Researcher: The target is the positive regulator of CheA protein activity from Myxococcota.

Target sequence: MSVAREVRRRGSDRDKNLVGFLIGDVHYAIDIQRVKEIIRPLPLVSLPHPPPAVVGVADHRGEVVPVLDVRRRFGLPASTESRRTKWLLVTLPGRTVGLIVDAVSEVFAAGEEDQRAVPAIGMGDQARGIVAVFGHRGTLVFVLDVDRIGAAAELVDVEAAFEMRGRA

Starting minibinder sequence: SLLERVKNSKAETLEEFLALHILIKKEASEKEYGRAVRMLIEVMEKKSEDVRRVAKKIKELDKQGRLNPVEVFKLFIDAI

Computed backbone of the complex, before any changes:
Amino acid sequence: MSVAREVRRRGSDRDKNLVGFLIGDVHYAIDIQRVKEIIRPLPLVSLPHPPPAVVGVADHRGEVVPVLDVRRRFGLPASTESRRTKWLLVTLPGRTVGLIVDAVSEVFAAGEEDQRAVPAIGMGDQARGIVAVFGHRGTLVFVLDVDRIGAAAELVDVEAAFEMRGRA
Amino acid sequence: SLLERVKNSKAETLEEFLALHILIKKEASEKEYGRAVRMLIEVMEKKSEDVRRVAKKIKELDKQGRLNPVEVFKLFIDAI
């Protein structure tokens, strides 16, 4: 085994493990290190003036979690919730945020040579927080930066949301 | 330790056991992964029918030498 192979790693022990999901027909992924849980949708409490793409807050085991609709974040048409709809509970600085996705597909390992940095092409890619693209089983998978995707949810006033939940 | 955290977990639902599997994948070395998942199975076997059903499928993967994170994750996702 060459030194270069050990540094770059191929195989699951050093590869990034990604949680794959769908928005429409497009495959996306995020680093499993940023994923806390994957759950079915919970009841939402609406906010009067939510940040962009934030659909409300939910109570998850006593924690108030802001929930962001990834379709809205991407400027896509809304879709009807289905049995495949999931929330990815992800870790951001200081809080958990829920990301609504159309379906979760799989967890897979990706080697660095299989990922390519997204060049500065198309403002849509930058706005969606795409940081890499790779091929997986004959399709393209777009890797997202959780911090860029979830940034608006950090604007949620937890104290106000907590008071609204207590009044409901 | 990871094994004690799994053994003493208060998880009850498939979603909670999936969260434990994600934790196992994050923290376990390749050497520890199998032991941690087998402990997870033991805890799941004491729970509701839907949880026990998934535990049985994971045990079947183990018997086939296919106890790996990708296969186990898929079983959880298909069930929730």

Modeller: All structures and mutation effects here come from computation, and none is measured experimentally.

Researcher: What does I22→Y, in the binder's second helix, do?

Modeller: Predicted binding is much weaker. In the parent, I22 rests against target I38, a match between two aliphatic side chains. The variant has no reliable placement, so its contacts are unknown, but the larger tyrosine ring probably doesn't fit.

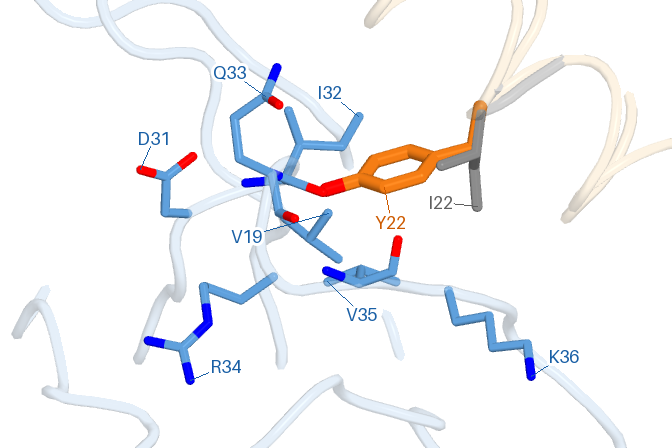
Binder mutation I22→Y overlaid on the parent's pose, with the old side chain gray, the new one orange and target residues, including V19, I32 and V35, blue. Dashes in these pictures mark polar contacts in a single prediction; the text follows the consensus of the predictions, so the two can differ.

Researcher: And F73→Y, in the fifth helix?

Modeller: That greatly weakens predicted binding too. Binder F73 lies against target I38, V104, E106 and V107, a mostly hydrophobic patch, whereas the variant's position is uncertain. Tyrosine adds only a hydroxyl, which suggests the patch lacks either room or a hydrogen-bond partner for it.

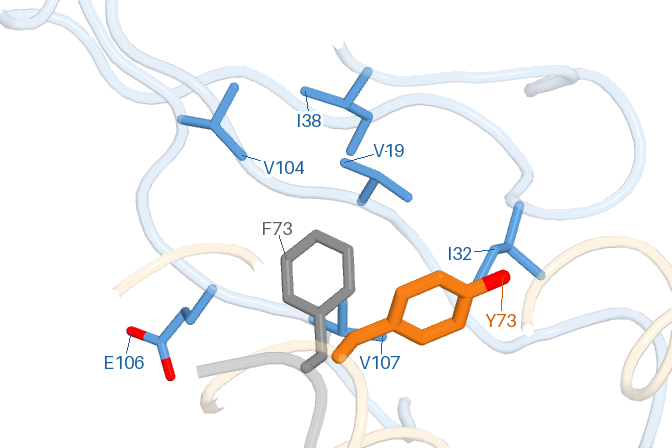
Binder mutation F73→Y with target I38, V104, E106 and V107.

Researcher: What about I80→Q, at the binder's C-terminus?

Modeller: The variant is predicted to bind far more weakly. I80 meets target I38 and K86, and with glutamine no dependable complex emerges. Although it sits in a terminal loop, the isoleucine may cover nonpolar surface that an amide suits poorly.

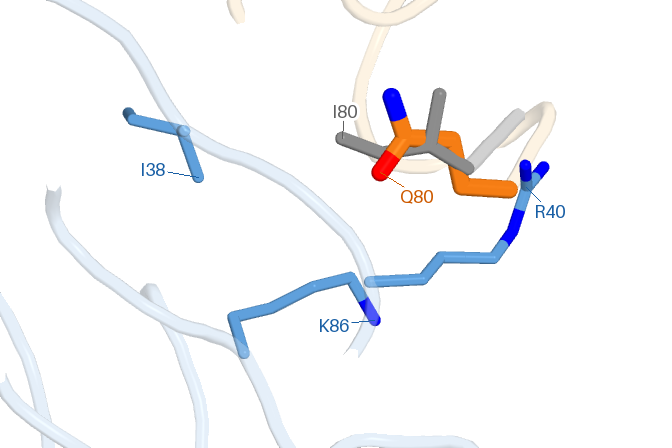
Binder mutation I80→Q, superimposed on the parent's pose, with target I38, R40 and K86.

Researcher: How does I80→E fare?

Modeller: Again, predicted binding is much weaker, and the binding arrangement is unresolved. Glutamate could in principle pair with target K86, but that prospect apparently cannot replace isoleucine's hydrophobic contact with target I38.

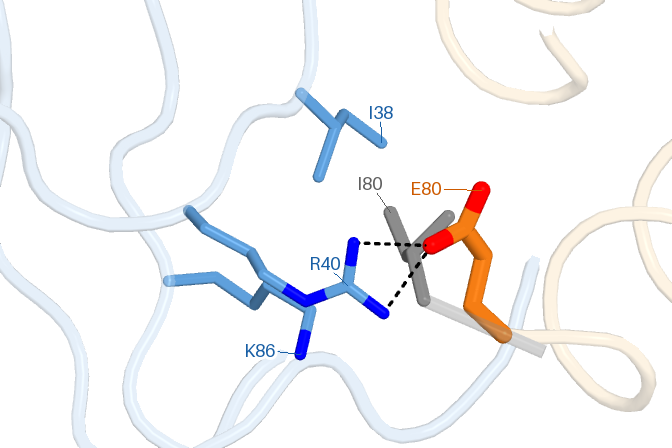
Binder mutation I80→E with target I38, R40 and K86.

Researcher: What happens with S29→N in a loop, plus P69→K and V70→E in the fifth helix?

Modeller: Predicted binding is stronger, and this variant becomes the parent. Binder residue 29 makes no lasting contact either way. K69 grazes target N17, where proline had no steady partner, and E70 adds target A109 to valine's faint contacts with V107 and F108. These small differences don't clearly explain the gain, and no single mutation can take the credit.

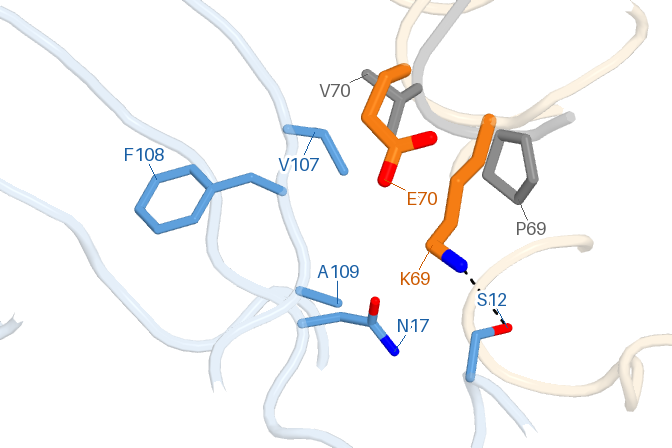
Binder mutations V70→E and P69→K with target N17, V107, F108 and A109.

Researcher: What about A19→E in the second helix, with the loop mutations E30→L and I80→W?

Modeller: Together they make predicted binding far weaker. In the parent, A19 sits against target E37, E30 hydrogen-bonds to target S12, and I80 contacts target K86. The variant cannot be placed with confidence. Repulsion between the new E19 and target E37 is plausible, as is crowding by tryptophan, but their effects can't be separated.

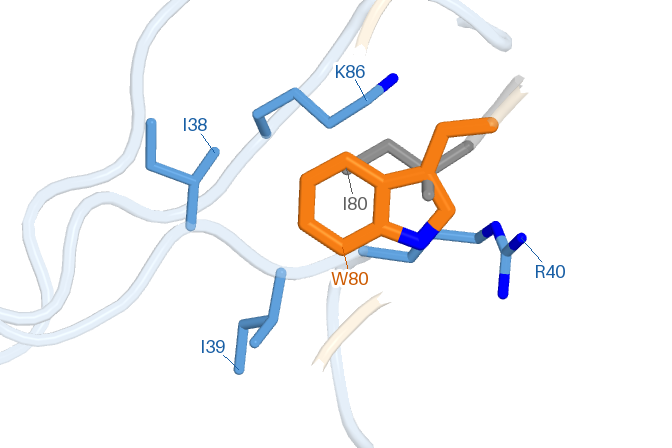
Binder mutation I80→W, overlaid on the parent's pose, with target I38, I39, R40 and K86.

Researcher: And E30→S alone?

Modeller: This gives stronger predicted binding and is carried forward. The glutamate's hydrogen bond to target S12 disappears, and serine forms no persistent contact in its place. The contacts don't account for the improvement, though they show that this loop can spare the bond.

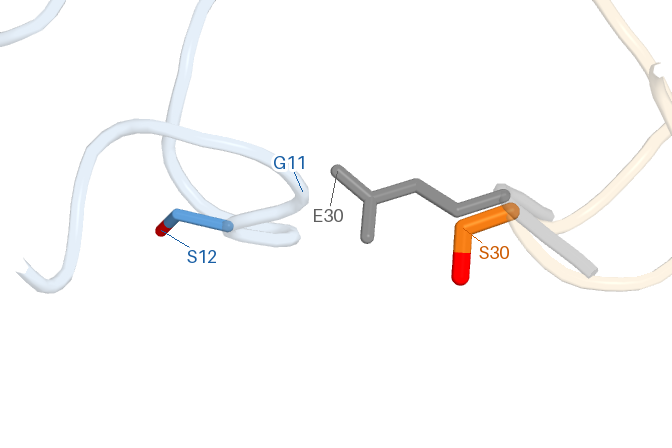
Binder mutation E30→S with target G11 and S12.

Researcher: What comes of K25→S in the second helix, with E70→N and I77→Y in the fifth?

Modeller: Binding is predicted to be much weaker. The parent's K25 leans on target I32, its E70 skims target V107 through A109, and its I77 nestles against target I38 and V104. No trustworthy structure shows what replaces these contacts. Tyrosine may overfill the space at 77, but either of the other mutations could contribute.

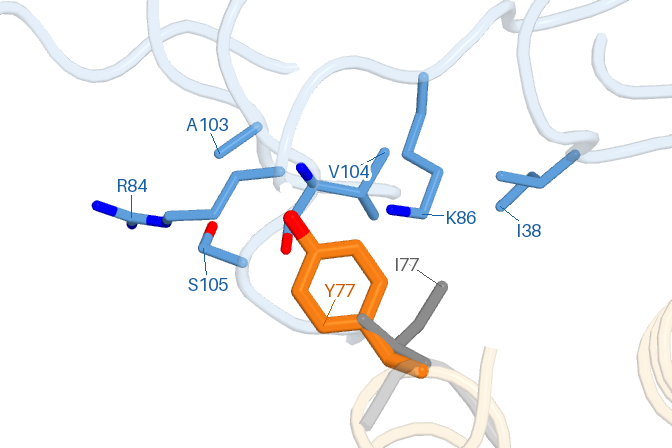
Binder mutation I77→Y, superimposed on the parent's pose, with target I38, K86 and V104.

Researcher: How does A19→T compare with the parent?

Modeller: It is weaker in predicted binding. Threonine keeps alanine's contact with target E37 and adds a hydrogen bond to the backbone of target I38, while binder K26 gains one to the backbone of target I32. However, binder E15 loses its bond to the backbone of target R40, and binder I77 loses its packing against target I38. The branched side chain may shift the binder enough to cost more than the new bonds return.

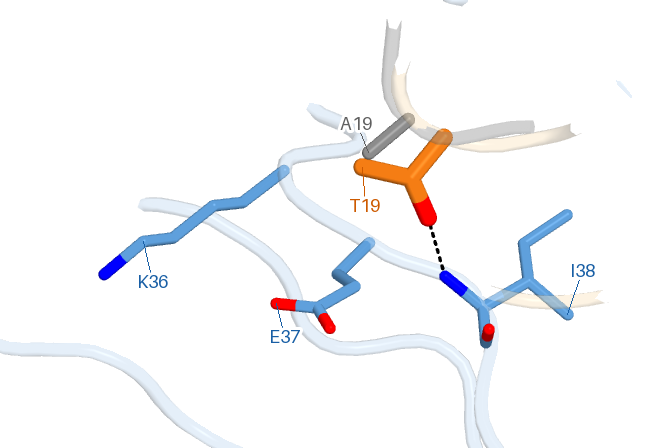
Binder mutation A19→T with target K36, E37 and I38.

Researcher: What does E70→L do by itself?

Modeller: Predicted binding weakens sharply. Binder E70 only brushes target V107, F108 and A109, yet the leucine variant has no well-defined placement. Such light contacts don't explain the loss. Nor is charge evidently essential, since the starting design has valine here.

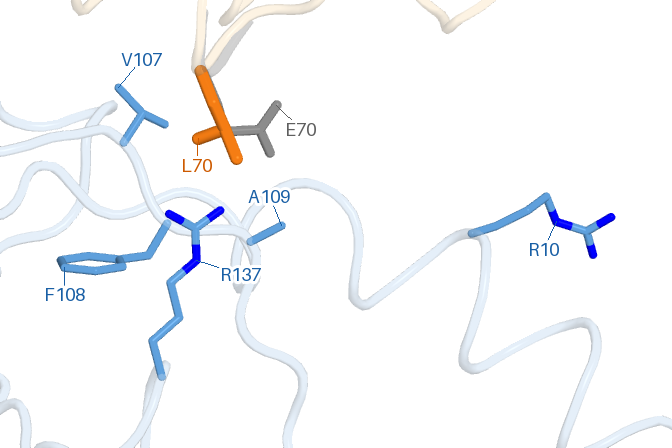
Binder mutation E70→L with target R10, V107, F108, A109 and R137.

Researcher: And L18→E, in the second helix?

Modeller: The prediction is much weaker binding. Leucine makes only slight contact with target I38 in this parent. Glutamate lies against that residue and hydrogen-bonds to its backbone, and the backbone of binder I80 gains a bond to target R40. Added contacts thus don't explain the result. Partly burying a negative charge near target E37 may outweigh them.

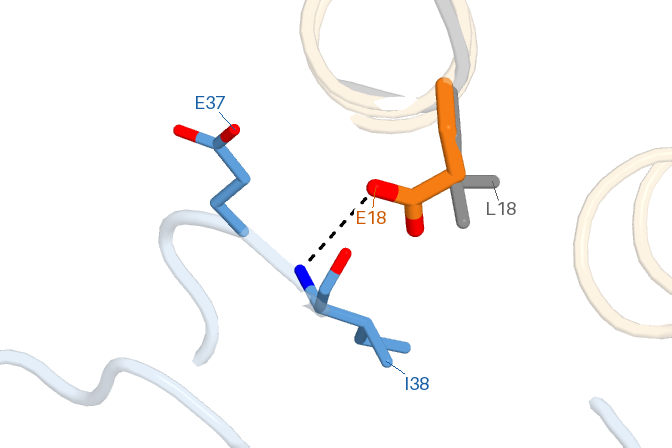
Binder mutation L18→E with target E37 and I38.

Researcher: What about K25→L, further along that helix?

Modeller: Predicted binding becomes much stronger, making this the new parent. Lysine contacts target I32, while leucine reaches both I32 and V107. Nearby, binder I22 gains contact with target E37, and binder K26 now rests on target I32 and hydrogen-bonds through its own backbone to target Q33. Leucine probably suits this hydrophobic surface better than a charged side chain does, letting the helix settle in.

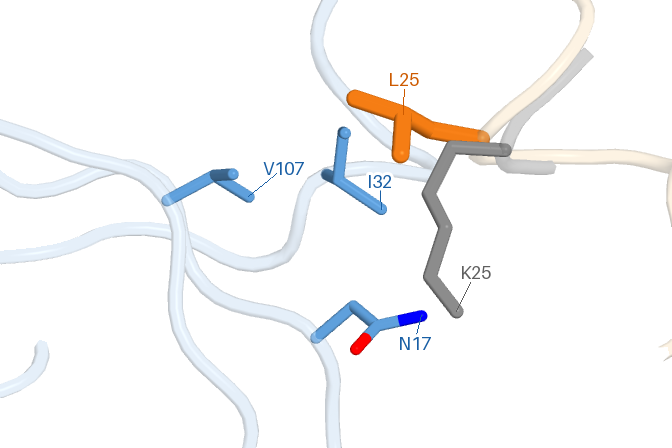
Binder mutation K25→L with target N17, I32 and V107.

Researcher: How do E16→G and K26→V, both in the second helix, fare together with E70→L?

Modeller: They leave predicted binding far weaker. The parent's K26 contacts target I32 and Q33 and hydrogen-bonds to Q33 and the V35 backbone. Its E16 just reaches target R61, and E70 remains peripheral. How the variant sits is unclear. Valine lacks lysine's reach and amino group, and glycine can destabilize a helix, but E70→L was already damaging alone and might suffice.

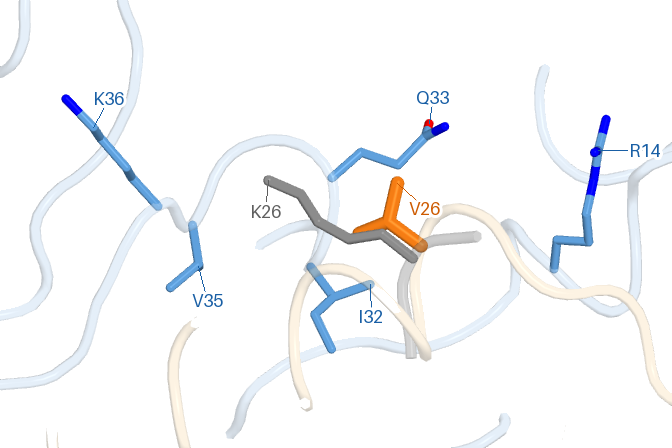
Binder mutation K26→V with target I32, Q33 and V35.

Researcher: What about L18→G and L25→I, with K47→Q in a loop?

Modeller: Predicted binding is about the same, so the parent stays. Glycine gives up leucine's contact with target I38. I25 retains target I32 and V107 and adds N17, while binder residue 47 has no steady contact before or after. Elsewhere, binder I22 loses target E37, binder E15 approaches that like-charged residue, and binder I80 trades contact with target I38 for a backbone hydrogen bond to target R40. Gains and losses may cancel, but leucine at 18 appears dispensable in this combination.

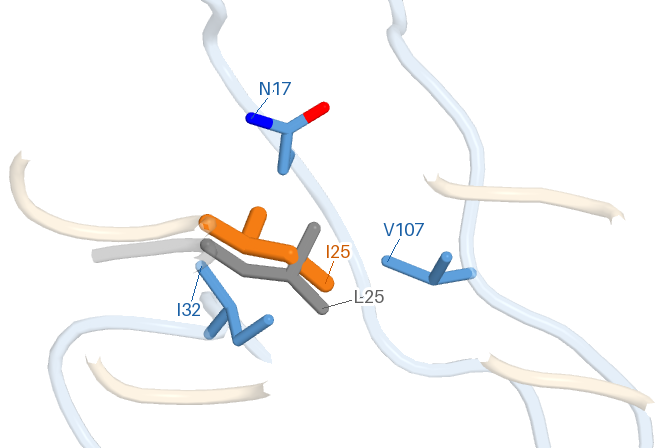
Binder mutation L25→I with target N17, I32 and V107.

Researcher: And E15→D, early in the second helix?

Modeller: There is essentially no change in predicted binding, and the mutation isn't kept. The shorter aspartate still touches target I39 but loses both the salt bridge to target R40 and the hydrogen bond to its backbone. Those interactions seem to contribute little, perhaps because water competes for them.

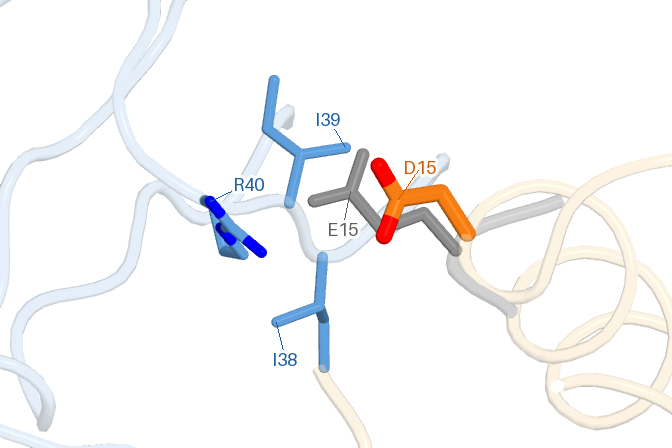
Binder mutation E15→D with target I38, I39 and R40.

Researcher: Which design is best overall?

Modeller: The one carrying K25→L, S29→N, E30→S, P69→K and V70→E. Its predicted binding is much stronger than the starting design's, and its interface is modelled with confidence.

Final sequence: SLLERVKNSKAETLEEFLALHILILKEANSKEYGRAVRMLIEVMEKKSEDVRRVAKKIKELDKQGRLNKEEVFKLFIDAI

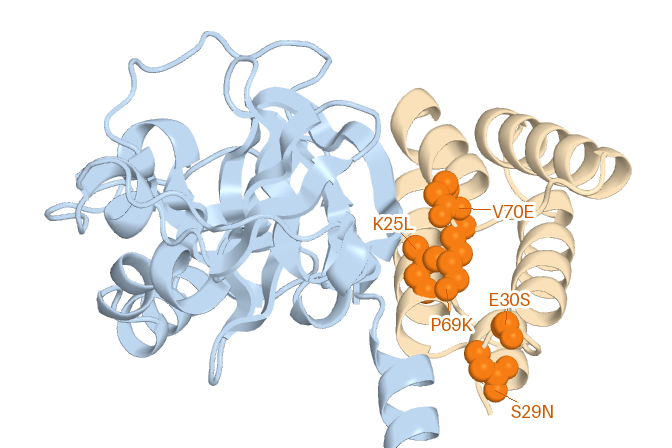
The whole final complex, with the target pale blue, the binder pale orange and side chains that differ from the start as orange spheres.

Researcher: So what does this target want from a binder?

Modeller: The predictions favor closely fitting hydrophobic side chains over target I32, I38, V104 and V107. Binder I22 and L25 supply them from the second helix, F73 and I77 from the fifth, and I80 from the terminus. Leucine at 25 gives the clearest gain, and isoleucine there seems tolerated. Binder K26 adds hydrogen bonds alongside, although neither its contribution nor that of I77 is isolated.

Around that core, the predictions favor a small alanine at binder position 19 and serine over glutamate at 30, and they accept either acidic residue at 15. N29, K69 and E70 are favored as a group. They argue against tyrosine at 22 or 73, glutamine or glutamate at 80, glutamate at 18, threonine at 19 and leucine at 70. Preserving the nonpolar fit appears to matter more than adding hydrogen bonds.